# A nanobody against IscA, one replacement step at a time

Target, the iron-binding protein IscA: MAISMTEAAAQHVRRSLDGRGKGDGIRLGVRTTGCSGLAYVLEFVDEISEDDQVFESHGEKVIIDPKSLAYLDGTELDFVKEGLNEGFKFNNPNVRGECGCGESFNV

Starting nanobody: QVQLQESGGGLVQAGGSLRLSCAGSGRISDDYVLAWFRQAPGKEREFVSSILWGGGNAVYRDSVKGRFTIARDNAANAVYLQMNSLKPEDTAVYYCAALLLDDDEDYWGQGTQVTVSS

Computed backbone of the complex, before any changes:
């Protein structure tokens, strides 16, 4: 099973952690939404819990709660620029559909 | 409201197989994640495998991938763990769990001992 980051995402995570001055990596999670769909959650992690699953890509860690892992297996986290905007992108093979606005998904 | 009971543990020689069962009582909704965890003496509990009750890909810890298979049977209200090519390091108490996103109402079974001798 694999959760991974592109090199671009890993570099962005490293820069962000360096700017924070602390942290063990980035947590990728899933939460429910009011659209009866799912949304990604990203947060920098200061502590890794006993049940967390940790994956390394390009020297950086992605931390995942076991309950989120069923929705996220095979996801590649990327960091991209699209015009004047930049941000994380989620390449998730489990997605069956997305909200028209692209802010929530189904599996 | 969901109660989980594991069975199928036991003593087996290295290279052998066991099939664990987790019987649920009560309604298990489609958004539960059904998971197996294990804990060896003196170690932290670790994730083994999971599957969405409503359907989806199975997920495995890397050290068991290719050897263990999780399966669900919605009609029997049960989830299984087929464990092949067992190694001494697989020795642990195996726990079944039912987990929900955004909810603290996780349910755990009592555990079943798996012992793999060399």
């Amino acid at each position: 099973m694999a959760i991974s980051m592109t090199e671009a995402a890993a570099q962005h995570v490293r820069r962000s952690l360096d700017g924070r001055g602390k942290g063990d990596g980035i947590r990728l999670g899933v939460r429910t939404t009011g659209c009866s769909g799912l949304a990604y959650v990203l947060e920098f992690v200061d502590e890794i819990s006993e049940d967390d699953q940790v994956f390394e890509s390009h020297g950086e860690k992605v931390i995942i709660d076991p309950k989120s892992l069923a929705y996220l297996d095979g996801t590649e986290l990327d960091f991209v620029k699209e015009g004047l905007n930049e941000g994380f992108k989620f390449n998730n093979p489990n997605v069956r559909g997305e909200c028209g606005c692209g802010e929530s998904f189904n599996v | 409201q969901v109660q989980l009971q594991e069975s199928g543990g036991g003593l087996v020689q290295a290279g052998g197989s066991l099939r664990l069962s987790c019987a649920g009582s009560g309604r298990i909704s489609d958004d539960y994640v059904l998971a197996w965890f294990r804990q060896a003496p003196g170690k932290e509990r670790e994730f083994v495998s999971s599957i969405l009750w409503g359907g989806g890909n199975a997920v495995y810890r890397d050290s068991v991938k290719g050897r263990f298979t999780i399966a669900r049977d919605n009609a029997a209200n049960a989830v299984y763990l087929q464990m092949n090519s067992l190694k001494p390091e697989d020795t642990a108490v195996y726990y079944c769990a039912a987990l929900l996103l955004d909810d603290d109402e996780d349910y755990w079974g009592q555990g079943t001992q798996v012992t793999v001798s060399s």

The site centers on a short target helix running from P66 to Y71. Around it lie the strand residues V30, T32 and Q53, and loop residues including M1, E50, D51, D65, D73 and N94. The nanobody meets this surface with all three CDRs and part of its framework. Numbering is sequential along each chain and follows no antibody scheme.

All structures and outcomes here are computed predictions, and none has been measured in an assay. Each step modifies the parent, meaning the best design so far, and is compared with it.

## CDR3 and CDR2 around the target helix

The first step is L to K at position 101, in CDR3, where the leucine packs against the target's V30, K67 and Y71. The replacement is computed to be strongly unfavorable, and the parent stays. No reliable binding mode emerges. Lysine probably suffers from bringing a positive charge into a largely nonpolar spot next to the target's own K67.

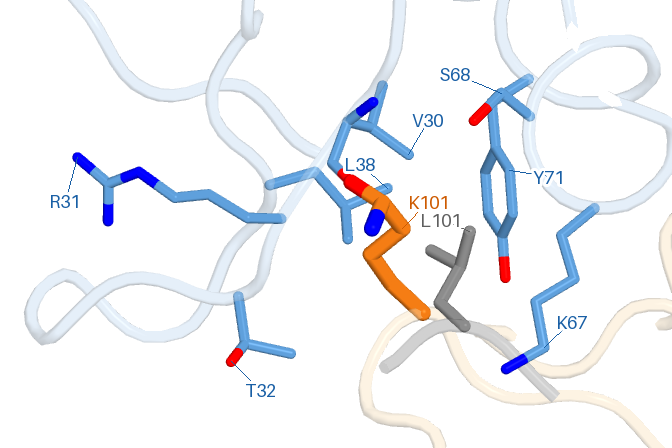
L to K at position 101 near target V30, K67 and Y71, with the old side chain gray, the new one orange and target residues blue. Each close-up shows one of several predicted models, with close polar atoms joined by dashes; the description keeps to bonds found in a majority of the models.

Next come L to Y at 52 and V to P at 59 in CDR2, with D to L at 103 and D to E at 106 in CDR3. Binder L52 rests on target A70 and Y71, and V59 on target M1, L69 and D73. Binder D103 makes a backbone hydrogen bond to target K67, and D106 a salt bridge to it. This variant is expected to be a much weaker binder and is set aside. It has no dependable placement, and although proline could distort the CDR2 backbone, no single replacement can be blamed.

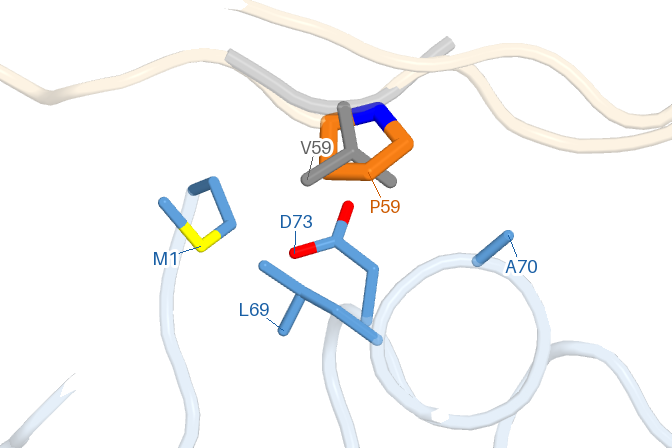
V to P at position 59, with the variant laid onto the parent's pose beside target M1, L69, A70 and D73.

L to M at position 101 again alters the side chain lying on target V30, K67 and Y71. By the score it is far inferior, and the model cannot settle on a complex. Methionine is nonpolar and close to leucine in size, so the likely issue is shape: a flexible, unbranched chain may not fill the same space.

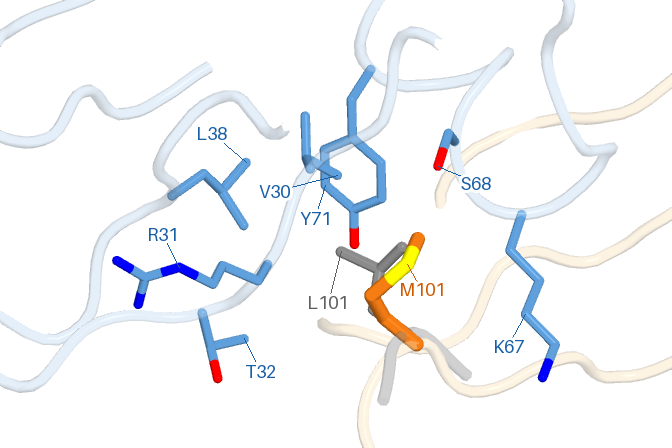
L to M at position 101 among target V30, T32, K67 and Y71.

The following step combines N to V at 57, L to K at 100, L to N at 101 and D to G at 102. In the parent, N57 hydrogen-bonds to target N94 and the L100 backbone to target K67. Binder L101 sits in its nonpolar spot, while D102 leans on target R31 and hydrogen-bonds to T32. The set is computed to be highly unfavorable, with no trustworthy pose. Losing the leucine at 101 could suffice, though the other replacements may contribute.

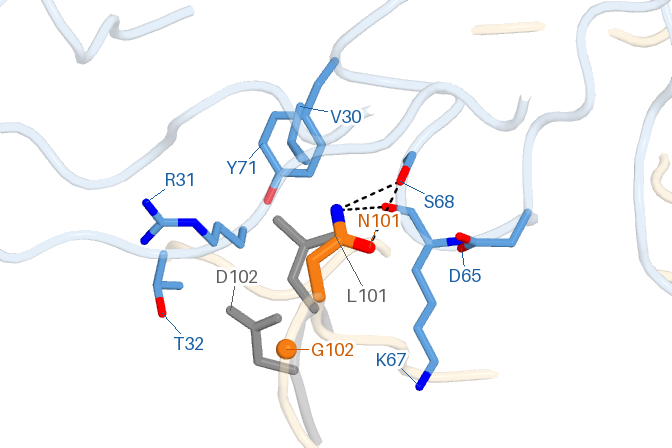
L to N at 101 and D to G at 102, with target V30, R31, T32, K67 and Y71.

In CDR2, L to I at position 52 changes the residue lying on target A70 and Y71. A stronger binder is expected, and it becomes the parent. Isoleucine keeps both contacts. Elsewhere, binder D102 now also packs against target T32, while N57 loses its hydrogen bond to target N94. Branching nearer the backbone may suit this surface, but the contacts do not clearly explain the gain.

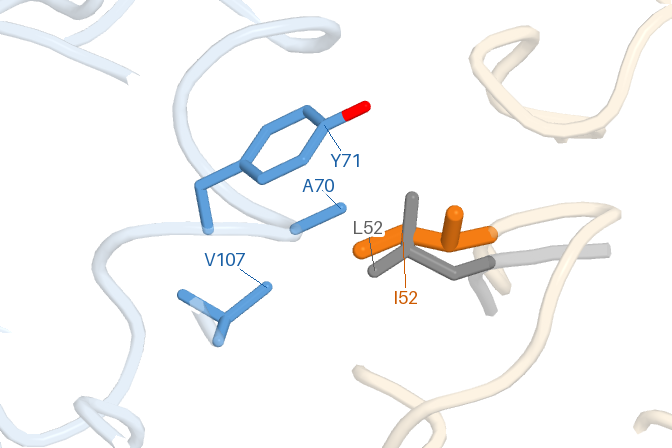
L to I at position 52 beside target A70, Y71 and V107.

## CDR1, CDR3 and the target's T32 strand

V to N at position 33 replaces a CDR1 residue that also packs on target A70 and Y71. The result is inferior by the score and is not kept. The nanobody docks differently, with N33 against target V41 and hydrogen-bonded to the backbone of L42. Asparagine plausibly fits the helix less well than the compact, beta-branched valine.

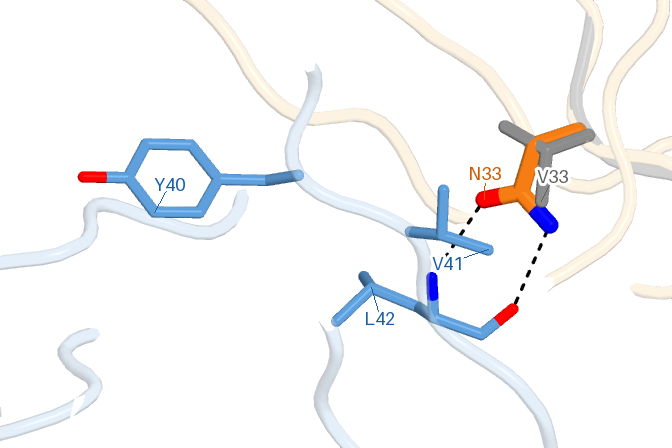
V to N at position 33, with the parent laid onto the new pose near target Y40, V41 and L42.

D to I at position 102 exchanges an aspartate that packs on target R31 and T32 and hydrogen-bonds to both the side chain and backbone of T32. This is computed to be unfavorable. Isoleucine only grazes T32, and binder D31 loses its backbone hydrogen bond to target Y71. The position seems to need a hydrogen-bonding side chain.

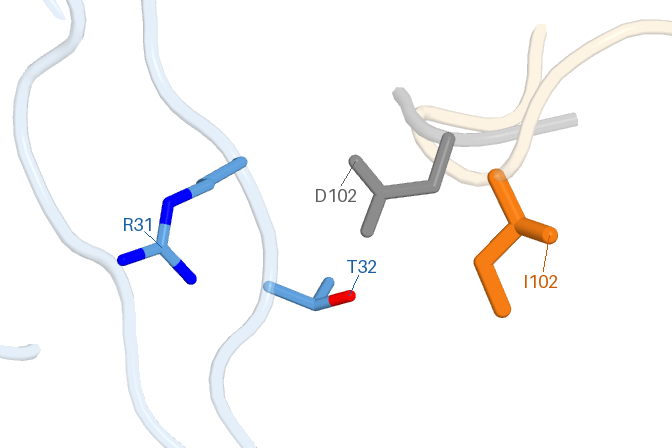
D to I at position 102 next to target R31 and T32.

Another step joins D to T at 31, L to T at 99, L to I at 100 and L to S at 101. Binder D31 bonds through its backbone to target Y71, L99 and L100 contact target K67, and L101 covers target V30, K67 and Y71. The expectation is a far weaker binder, so the parent stands. No convincing complex forms. Serine would leave much of the leucine's space at 101 empty, although its effect is not isolated.

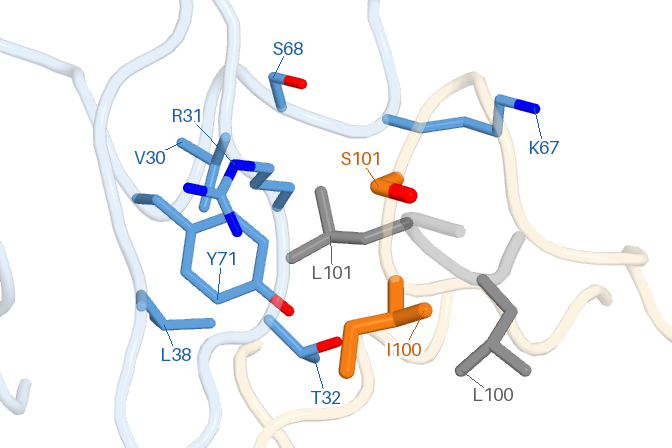
L to S at 101 and L to I at 100, with target V30, T32, K67 and Y71.

D to W at position 102 puts a large ring in place of the aspartate that engages target R31 and T32. The score rates it inferior. Tryptophan packs on T32 but makes neither hydrogen bond, which suggests that bulk cannot stand in for those polar contacts.

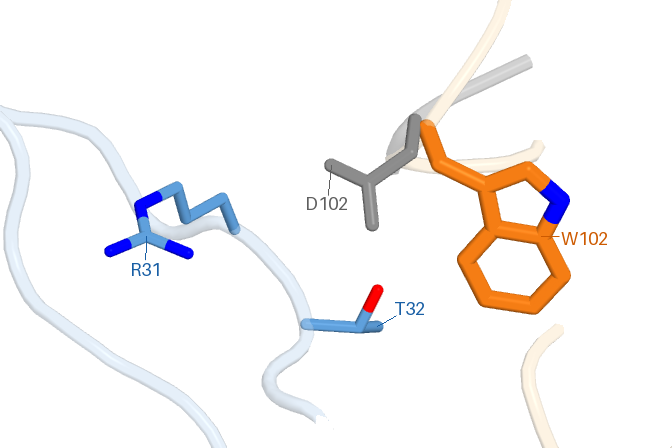
D to W at position 102 next to target R31 and T32.

With L to W at position 101, the same ring replaces the leucine on target V30, K67 and Y71. The replacement is computed to be very unfavorable and leaves the binding mode unresolved. Tryptophan is probably too large. Taken with methionine and lysine, it points to a spot that selects closely for leucine's shape.

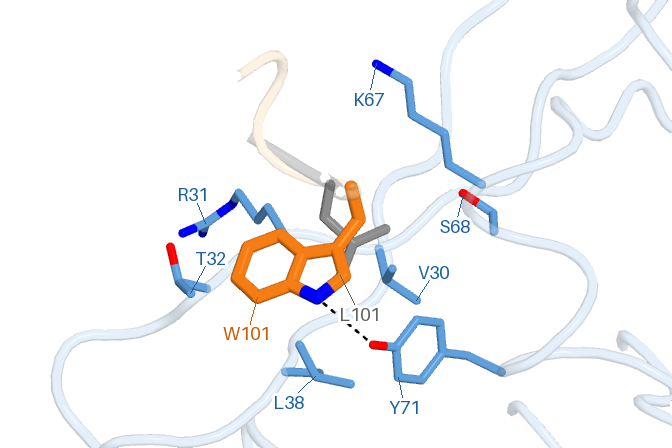
L to W at position 101 among target V30, L38, K67 and Y71.

## The helix face and its flanking loops

L to M at position 99 alters a CDR3 residue packed against target K67. The variant is superior by the score and takes over as parent. Methionine touches the same residue. Its flexibility may let it lie more comfortably along the lysine's hydrocarbon stem, though the contacts show no difference.

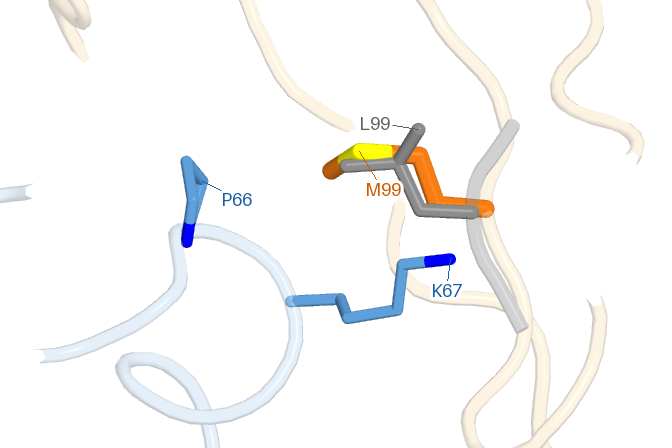
L to M at position 99 beside target P66 and K67.

N to R at position 57 lengthens a CDR2 side chain that, in this parent's model, again hydrogen-bonds to target N94. Predicted binding is essentially unchanged, and the parent is retained. Arginine keeps that bond, adds one to the backbone of target D73 and packs on P93. The cost of ordering a long side chain may offset these additions.

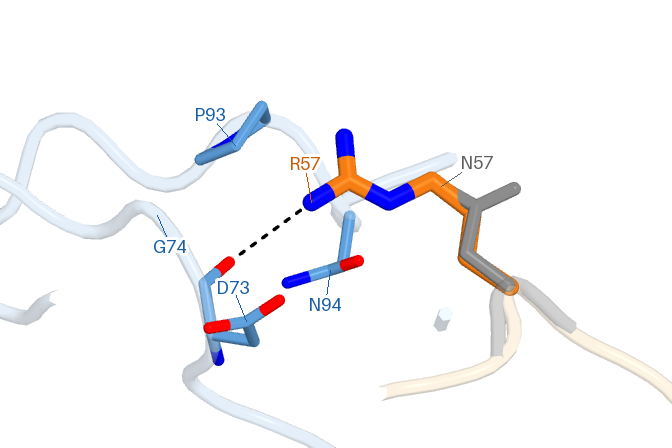
N to R at position 57 with target D73, G74, P93 and N94.

The next combination is V to N at 33, L to R at 100, L to E at 101 and D to A at 103. Binder V33 packs on target A70 and Y71, L101 on target V30, K67 and Y71, and both L100 and D103 make backbone hydrogen bonds to K67. It proves far inferior by the score, without a credible docking. Asparagine at 33 was already unfavorable alone, and glutamate at 101 would put a charge against nonpolar surface, so several causes are possible.

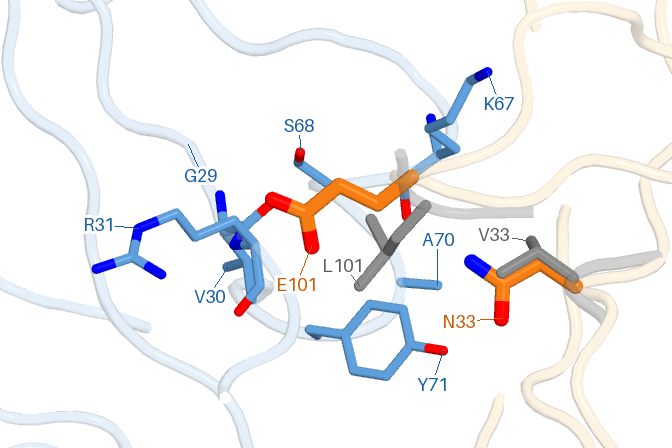
L to E at 101 and V to N at 33, with the variant laid onto the parent's pose near target V30, K67, A70 and Y71.

V to T at position 33 swaps a methyl for a hydroxyl on the residue touching target A70 and Y71. This is computed to be favorable and is carried forward. In place of the valine's packing, T33 hydrogen-bonds to the backbone of target K67. Unlike asparagine, threonine offers a polar group while keeping valine's shape, which probably explains the difference between them.

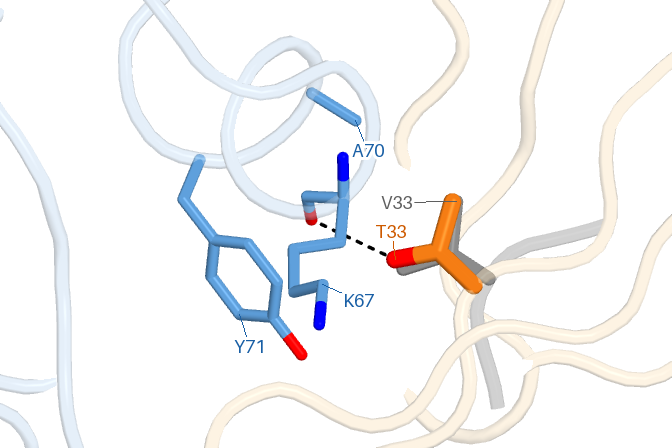
V to T at position 33 beside target K67, A70 and Y71.

D to Y at position 106 changes a CDR3 aspartate that by now has no consistent contact with the target. The variant is expected to be a weaker binder and is dropped. Tyrosine merely brushes target D51, D65 and P66, and binder L100 loses its backbone hydrogen bond to target K67. The ring may disturb the loop without finding a seat of its own.

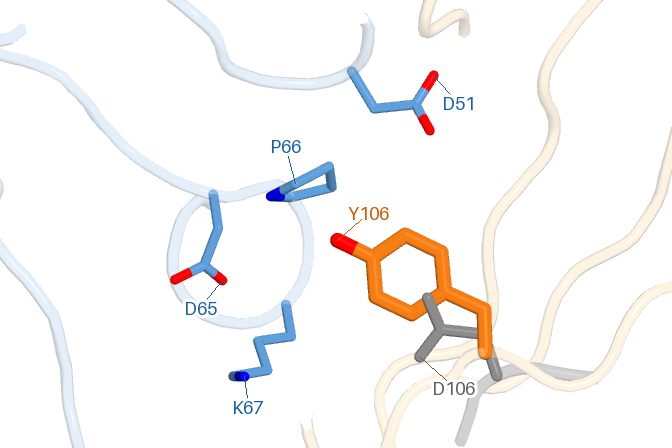
D to Y at position 106 near target D51, D65, P66 and K67.

A further step makes N to R at 57, L to S at 100, D to S at 103 and D to Y at 106. Here binder N57 only skims target A70, N94 and V107, L100 and D103 make backbone hydrogen bonds to target K67, and D106 has no stable partner. The combination is superior by the score and becomes the parent.

Binder R57 hydrogen-bonds to target N94 and the A70 backbone, while Y106 hydrogen-bonds to target D65 and packs on P66. Binder S103 keeps the backbone bond to K67, which S100 hardly touches. Binder T33 trades its hydrogen bond for packing on target Y71, L101 gains contact with target T32, and D102 loses its bond to the T32 backbone. Since R57 alone was neutral in an earlier parent and Y106 alone was unfavorable, the gain belongs to the set. The smaller serines perhaps let CDR3 adjust and seat the tyrosine.

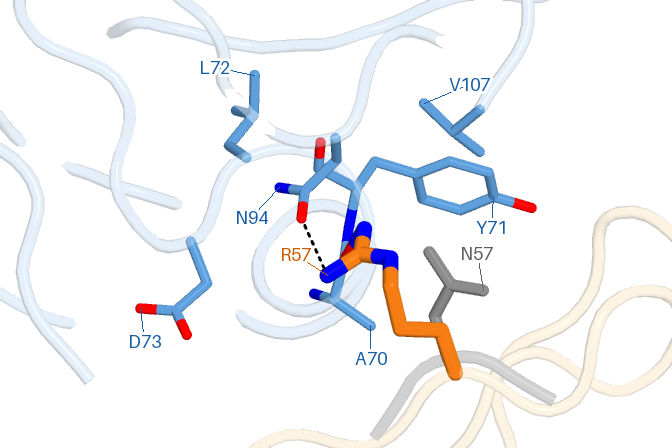
N to R at position 57 with target A70, D73, N94 and V107.

M to A at position 99 trims a side chain that now packs on target P66 and K67. The score is about level, so methionine stays. Alanine still touches K67, and binder T33 and D102 recover their hydrogen bonds to the target backbone. Against that, binder T33, L101 and Y106 lose packing on target Y71, K67 and P66, respectively. The gains and losses appear to cancel.

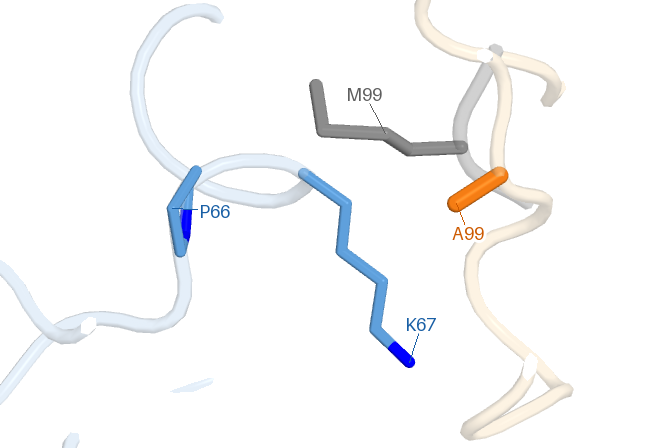
M to A at position 99 beside target P66 and K67.

## The whole interface

The best design carries T33, I52, R57, M99, S100, S103 and Y106. It is expected to be a much stronger binder than the starting nanobody, and its interface is modelled with confidence.

Final nanobody: QVQLQESGGGLVQAGGSLRLSCAGSGRISDDYTLAWFRQAPGKEREFVSSIIWGGGRAVYRDSVKGRFTIARDNAANAVYLQMNSLKPEDTAVYYCAAMSLDSDEYYWGQGTQVTVSS

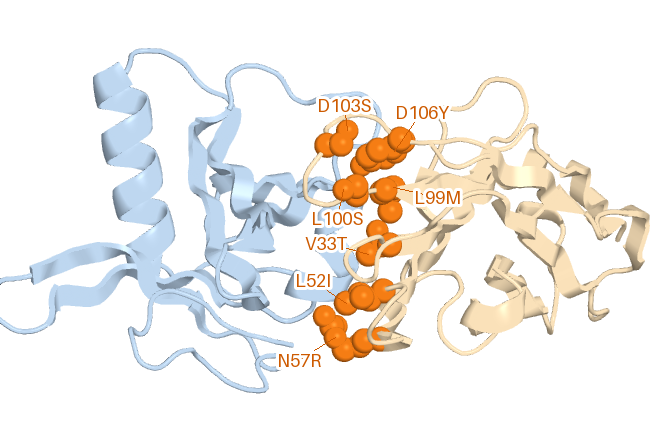
The final complex, with the target pale blue, the binder pale orange and the side chains that differ from the start as orange spheres.

The predictions favor a binder that covers the target's P66 to Y71 helix with closely fitted side chains. Leucine at binder position 101, against target V30, K67 and Y71, matters most, as every variant lacking it loses a reliable pose. Beside it, aspartate is preferred at 102 for hydrogen bonding to target T32. Near target A70 and Y71, the preference is for beta-branched residues, threonine at 33 and isoleucine at 52. Position 99 is more forgiving: methionine improves on leucine, and alanine does about as well in the final background.

Arginine at 57 and tyrosine at 106 reach target N94 and D65, but are favored only as a set with serines at 100 and 103. Other modelled contacts were never tested by replacement: binder F37 and F47 pack on target P66 and L69, R45 pairs with target E50 and D51, and D104 with target K67. The predictions argue against charge, extra bulk or an unbranched chain at 101, hydrophobic residues at 102, asparagine at 33, and tyrosine introduced alone at 106.